# A minibinder against a putative pre-16S rRNA nuclease

A tryptophan on a loop, the only one in the target, marks this site on a putative pre-16S rRNA nuclease. Beside it lie a strand and a largely nonpolar helical surface, and an 88-residue minibinder covers them with its own strands. All complex structures here are predictions, and the effects on binding are estimated from them, not measured.

Target: MRIMGLDVGTKTIGVALSDPLGWTAQGLTTIRRRNLAADLAALKELVRRYGVEELVVGLPRNMNGSLGPQAEAVRAFARHLQAEVGLPVHFFDERLTTVAAGRVLLEADLSRRRRRQVIDQVAATYILQGYLDRLGQNGV

Starting binder: MKVLLDIPYPAYIEDGKLHKLPKQKIYVDVPEGEEEFPAKLTVEIDGETFSRKVRVPPEGDYIFVFPFTTKKGKPIVIIQLVKVEEIQ

Computed backbone of the complex, before any changes:
């Protein structure tokens, strides 16, 4: 069973995928957003290709825990996504900052393009890993 | 065969701030022809040990992001870029 994690940004969508046993999340790819239809088509292809059975979408919160316009945009995207793929879509609260993650990866001596892809995948990986950990806490 | 897990820039996030951790190299003996193998990623932060079991193919670059709660109840996030390469 594969679960896909998504970090839906304004310009990119970070994508993570669970291992088949549901132990760990790994960064998969980054989708550069073009328009709603193209974005959904790209995600549907990934869902089909990897046999995804469930999705989790990060719900961005301010540092003080409040929701803002970004969260509303993500919810709207998730409704379209659920209609397009016909799979369960869950939300997971996220507070990981992209700037902090970027500093680690700048020191990793990666190409500029690879660094951007890795940064976007860190958030999606965090979202999915947190979701998997929550499931493990409920599983006995 | 021998596989190297090279972790040159491990780090963790606490209170929105990034903290570097010592780099690591992990050597694992893996049966030939394995598509993925288990490994254990471990870090120590302020005397507390944090570990996760992972499965990785014997070659490639992988990002792992692990949320933990410290013994004092503080949330942290450990981030590791793991470069995996076959040696020998």
């Amino acid at each position: 069973m594969r679960i896909m994690g998504l970090d839906v940004g304004t310009k990119t969508i970070g994508v993570a995928l669970s291992d088949p046993l549901g132990w760990t999340a790994q960064g998969l790819t980054t989708i550069r957003r073009r328009n709603l239809a193209a974005d959904l088509a790209a995600l549907k292809e990934l869902v089909r290709r990897y046999g995804v059975e469930e999705l989790v979408v990060g719900l961005p919160r301010n540092m003080n825990g409040s929701l803002g316009p970004q969260a509303e945009a993500v919810r709207a995207f998730a409704r379209h996504l659920q209609a397009e793929v016909g799979l369960p879509v869950h939300f997971f609260d996220e507070r990981l900052t992209t700037v902090a993650a970027g500093r680690v990866l700048l020191e990793a001596d990666l190409s500029r393009r690879r660094r951007r892809q890795v940064i976007d995948q860190v958030a999606a990986t965090y979202i999915l890993q947190g979701y998997l950990d929550r499931l493990g806490q409920n599983g006995v | 065969m021998k596989v190297l897990l090279d972790i040159p820039y491990p780090a963790y996030i606490e209170d929105g701030k990034l903290h570097k951790l010592p780099k690591q190299k992990i050597y694992v003996d893996v049966p030939e022809g394995e598509e993925e193998f288990p490994a254990k990623l471990t870090v120590e932060i302020d005397g507390e040990t944090f570990s996760r079991k992972v499965r990785v193919p014997p070659e490639g670059d992988y990002i792992f992001v692990f949320p933990f709660t410290t013994k004092k109840g503080k949330p942290i996030v450990i981030i590791q870029l793991v470069k995996v390469e076959e040696i020998q």

Each mutant makes two changes to the binder and is compared with the working design, the best one so far.

## The helical edge and the tryptophan loop

Y9->R with A11->V leaves predicted binding about the same. On binder strand 2, Y9 rests against target E107 and A108, whereas arginine only grazes A108 and D109. Valine loses the contact that A11 makes with target V104. Binder L81 meets target L110, which may compensate. Neither change is kept.

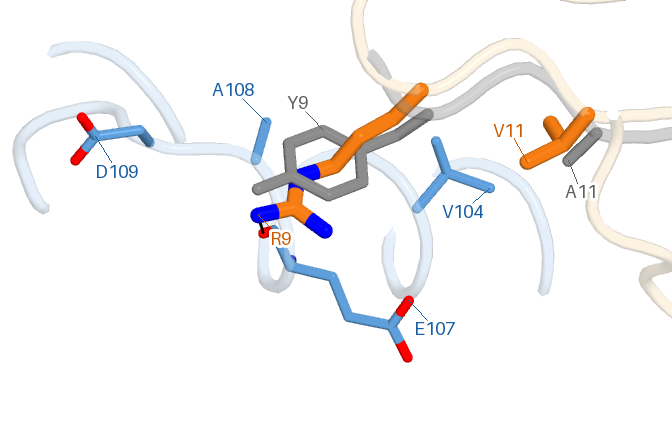
Y9->R and A11->V near target V104, E107, A108 and D109, with old side chains gray, new ones orange and target residues blue. In every panel, a dashed line is a polar contact in that particular model; the text goes by what most predictions agree on, which may be fewer bonds.

R55->V with E86->K is predicted to improve binding. On binder strand 6, R55 touches only target W23, while valine meets D19, L21 and W23. A compact, branched side chain plausibly suits this mostly nonpolar loop. Position 86 makes no steady contact either way, though an effect of its charge cannot be excluded. Both changes enter the working design.

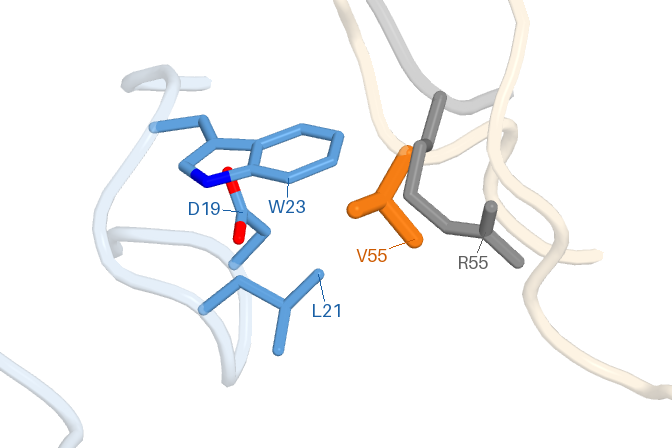
R55->V beside target D19, L21 and W23.

## The central strand and its flanks

Y62->Q with F66->L comes out behind in the prediction. Both sit on binder strand 7. Y62 lies against target Q26, which glutamine scarcely reaches. F66 spans target T24 and Q129, but leucine retains only Q129. Broad rings may cover these polar side chains better, and a new hydrogen bond from the binder's V55 backbone to target Q26 does not rescue the pair. Both rings stay.

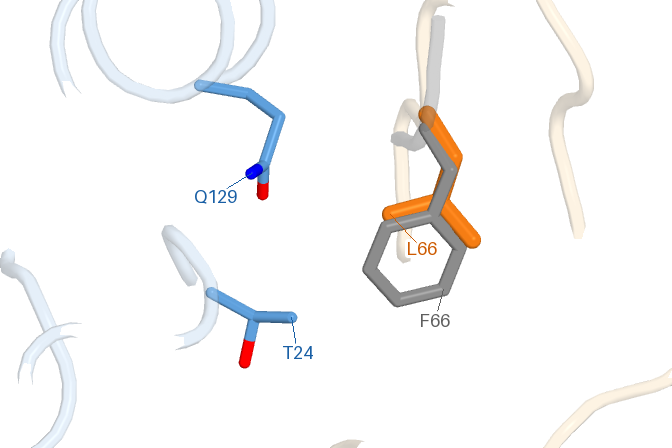
F66->L with target T24 and Q129.

The mutant with Y9->E and G60->S is expected to be a weaker binder. Glutamate gives up the ring's contacts with target E107 and A108 and sits near target D109, where like charges probably repel. Binder K20 also loses its salt bridge to target E107. Position 60, on strand 7, has no steady contact in either form. The pair is dropped.

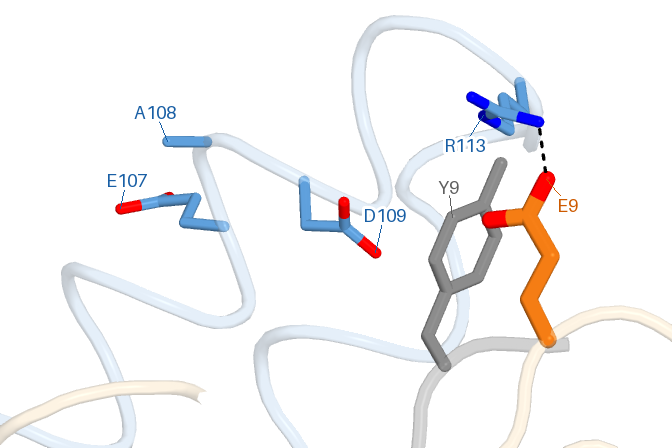
Y9->E among target E107, A108, D109 and R113.

R52->L with L81->Y is predicted to weaken binding. On binder strand 8, tyrosine lies against target R114 and V118, where L81 only brushes A108 and V118. On strand 6, however, leucine cannot replace the salt bridge from R52 to target D133. That loss is a plausible cause, although the tyrosine may share the blame. Neither is carried forward.

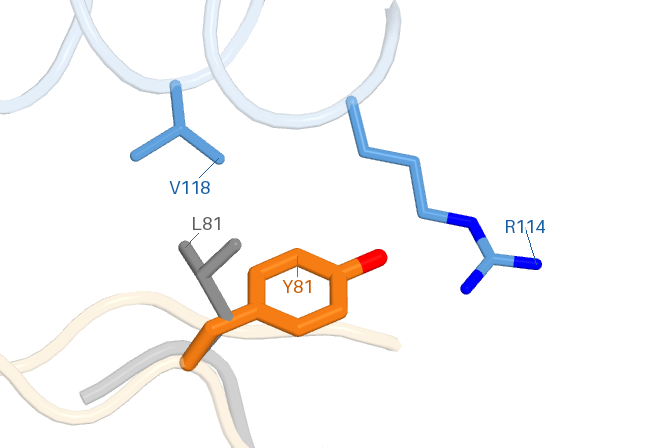
L81->Y near target R114 and V118, with the old binder laid onto the new pose.

P10->N with L81->F is predicted to boost binding greatly. Phenylalanine turns a glancing contact with target V118 into a steady one, matching a nonpolar ring to a nonpolar helix face. Position 10, on strand 2, has no steady target contact, but removing proline could ease the strand's geometry. The gain belongs to the pair, and both join the working design.

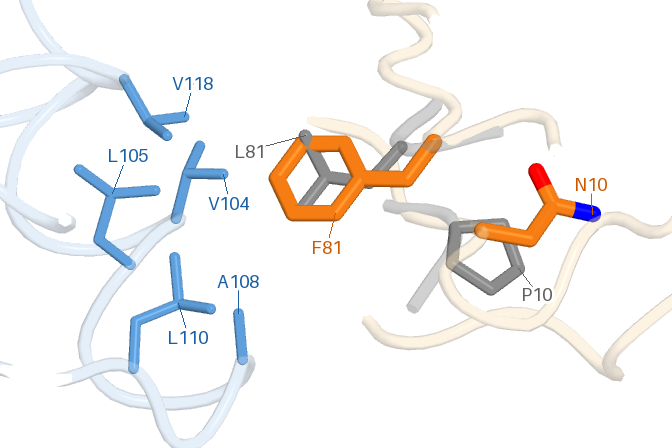
L81->F and P10->N, with target V104, L105, A108, L110 and V118.

## Around the target's tryptophan and threonine

K53->T with F66->L is predicted to impair binding severely. Threonine on strand 6 still touches target W23, but leucine again loses target T24. Other contacts vanish too: binder P38 with target W23, V55 with L21, and I63 with Q121. Both mutants containing L66 fall behind, which points toward the ring without isolating it. The working design stands.

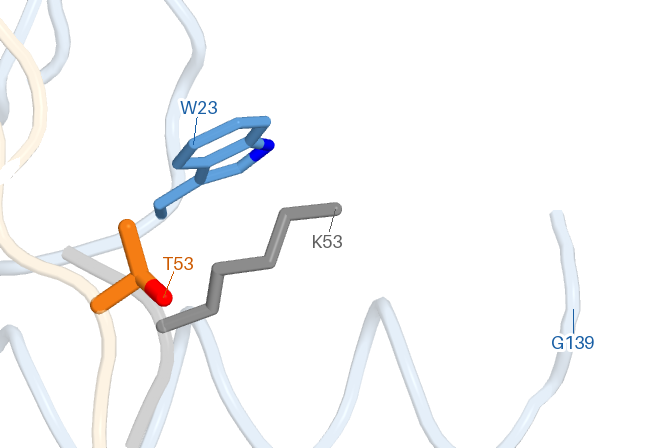
K53->T with target W23 and G139.

V54->E with P57->S comes out far behind in the prediction. Binder V54 sits against target T24, and P57, in a loop, skims target Q26. The mutant cannot be placed reliably on the target, so its contacts are unknown. Burying a charge at position 54 is a likely cost, and losing proline may loosen the loop. Both are discarded.

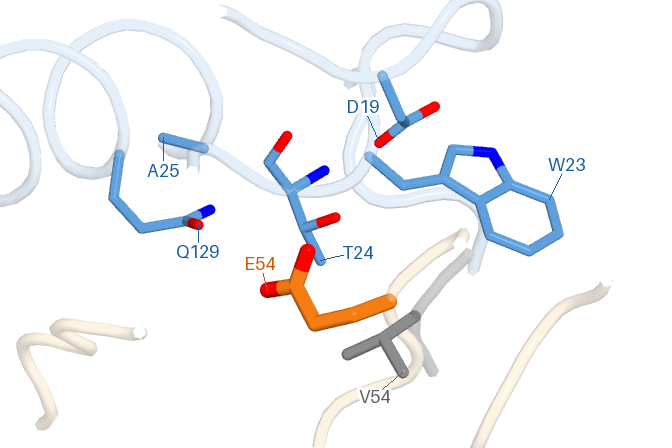
V54->E laid onto the earlier design's pose, near target D19, W23, T24, A25 and Q129.

## The helical face and the outer loop

E34->K with F81->L makes little difference to predicted binding. Position 34, in a binder loop, has no steady contact, and the restored leucine now holds target V118 as phenylalanine does. The ring alone therefore may not explain the earlier large gain, in which N10 could have a part. The working design keeps E34 and F81.

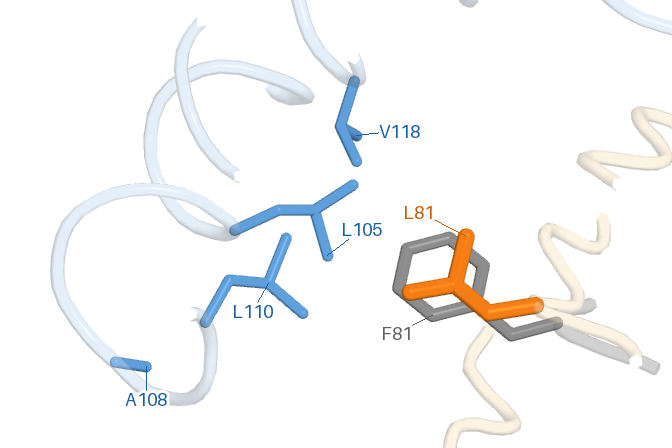
F81->L among target L105, A108, L110 and V118.

I13->L with E36->Y comes out level in the prediction. On strand 2, a faint contact of I13 with target L96 gives way to a firmer one between leucine and target A100. Tyrosine in the loop keeps the contact with target P20 and adds a hydrogen bond to target R2. The contacts do not explain why these additions bring no benefit, and neither change is adopted.

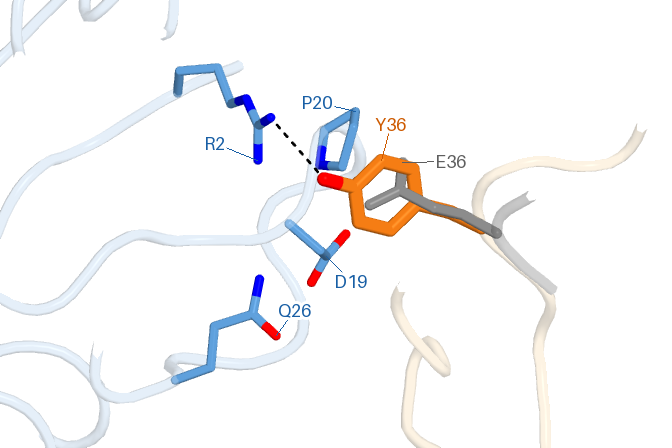
E36->Y near target R2, D19, P20 and Q26.

## The strand pairing and the charged rim

I63->L with I79->A is predicted to diminish binding sharply. On strand 7, position 63 keeps its backbone hydrogen bond with target G27 and its contact with V118, but leucine trades target Q121 for V122. On strand 8, I79 touches target V122, whereas alanine meets L106. The binder shifts, and its Y62 leaves target Q26. The isoleucines may together set how the sheet sits, and both remain.

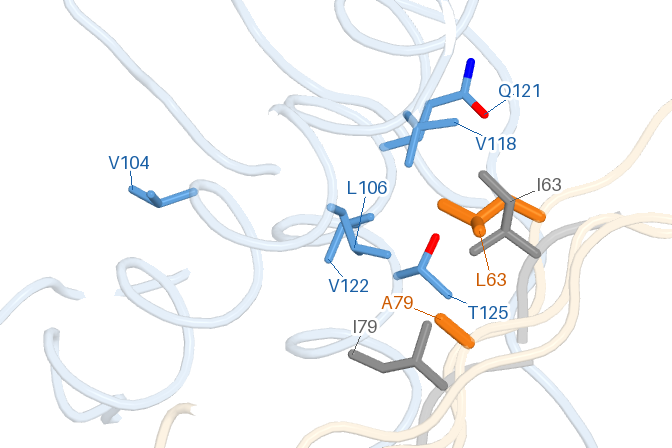
I63->L and I79->A with target V104, L106, V118, Q121, V122 and T125.

With K17->T and R52->M, the mutant is expected to be a weaker binder. Position 17, on strand 3, only exchanges a marginal contact with target R103 for one with L105. Methionine is long but uncharged, so the salt bridge to target D133 goes, and binder F66 also loses target Q129. A second setback without R52 suggests that its charge matters. The pair is set aside.

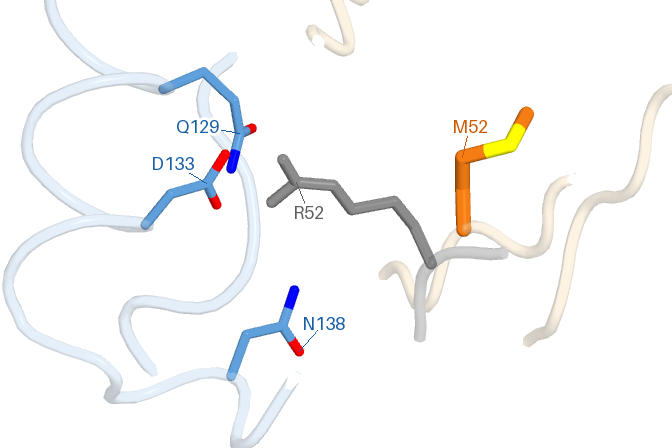
R52->M near target Q129, D133 and N138.

I63->Y with F64->Y is predicted to impair binding. Y63 adds hydrogen bonds to target T125 and the Q121 backbone, but its own backbone bonds to target Q26 instead of pairing with G27. Its neighbor at 64 moves from target Q26 to T24. The binder shifts, and its V65 loses target V122. Extra bulk may disturb the strand pairing by more than the new bonds repay. Neither tyrosine is kept.

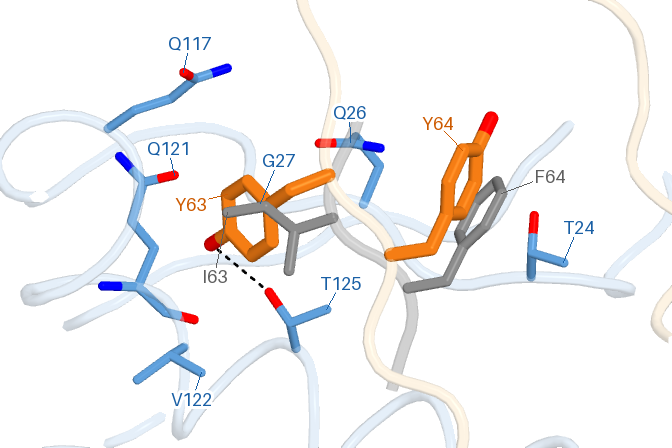
I63->Y and F64->Y with target T24, Q26, G27, Q121 and T125.

## The threonine contact and the helical edge

K20->P with V54->I is predicted to strengthen binding. Proline on strand 3 gives up the salt bridge to target E107, which thus appears dispensable. Isoleucine lies against target T24 as valine does, and binder E36 moves from target P20 to L21. The extra carbon may improve the fit, but the contacts do not clearly explain the gain. Both changes pass into the working design.

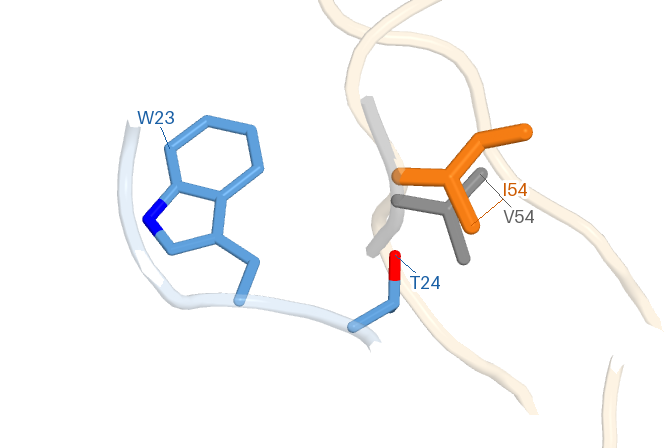
V54->I beside target W23 and T24.

The mutant carrying Y9->L and I54->Q is expected to be a much weaker binder. Y9 by now touches target V104 and hydrogen bonds to its backbone, and leucine does neither. Glutamine hardly reaches target T24. Two separate parts of the interface loosen, so either change could be responsible, and both are dropped.

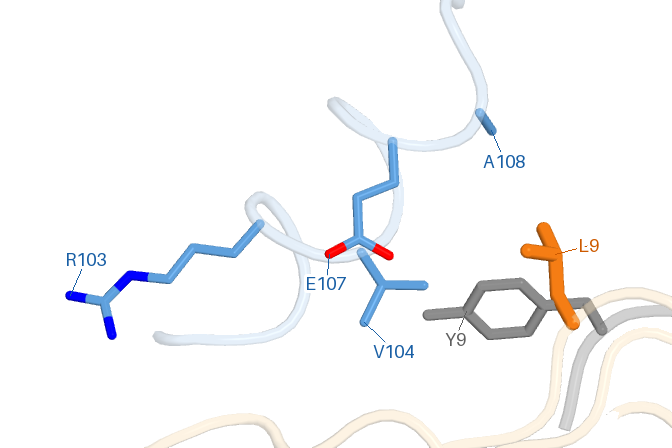
Y9->L near target R103, V104, E107 and A108.

K53->D with I54->L leaves predicted binding essentially unchanged. Aspartate still meets target W23, suggesting that position 53 needs no positive charge. Leucine only brushes target W23 and T24, so nonpolar character at 54 may count for more than close contact. The working design stays as it is.

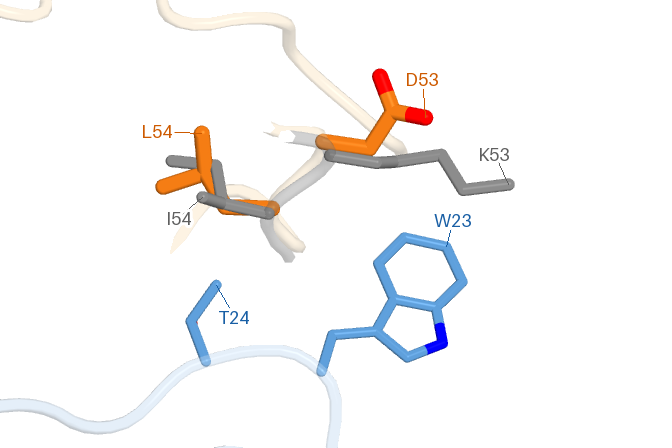
K53->D and I54->L beside target W23 and T24.

## The whole interface

The best design carries P10->N, K20->P, V54->I, R55->V, L81->F and E86->K. It comes out far ahead of the start in the prediction, and its interface is modelled with confidence.

Final binder: MKVLLDIPYNAYIEDGKLHPLPKQKIYVDVPEGEEEFPAKLTVEIDGETFSRKIVVPPEGDYIFVFPFTTKKGKPIVIIQFVKVEKIQ

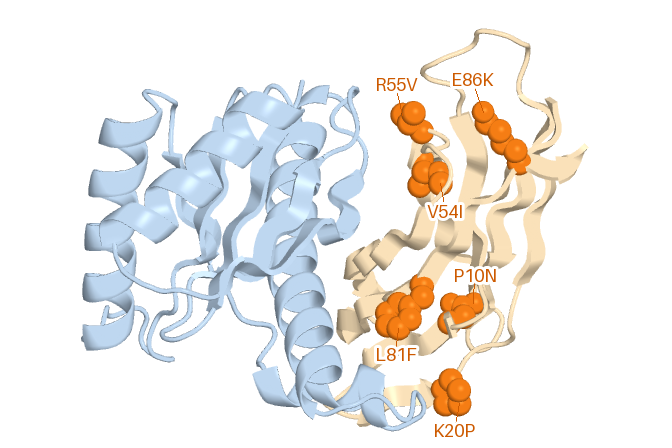
The final complex, with the target pale blue, the binder pale orange and side chains that differ from the start as orange spheres.

The predictions favor a binder strand that pairs with target G27 through the backbone of I63. Aromatic Y62, F64 and F66 cover target T24, Q26 and Q129, while nonpolar I63, V65, V77, I79 and F81 meet the target's helices. Leucine also seems acceptable at 81. Near target W23 and T24, they favor a nonpolar side chain at binder position 54 and valine at 55. At the edges, they favor binder R52 opposite target D133, and Y9 against target V104, although an early mutant tolerates arginine at 9.

The predictions disfavor mutants with polar or charged side chains at 54, an acid at 9, no charge at 52 or leucine at 66, as well as changes around 63 and 79 that shift the sheet. Since the changes come in pairs, these preferences are inferences, but they suggest that preserving the binder's seat on the target matters more than adding contacts.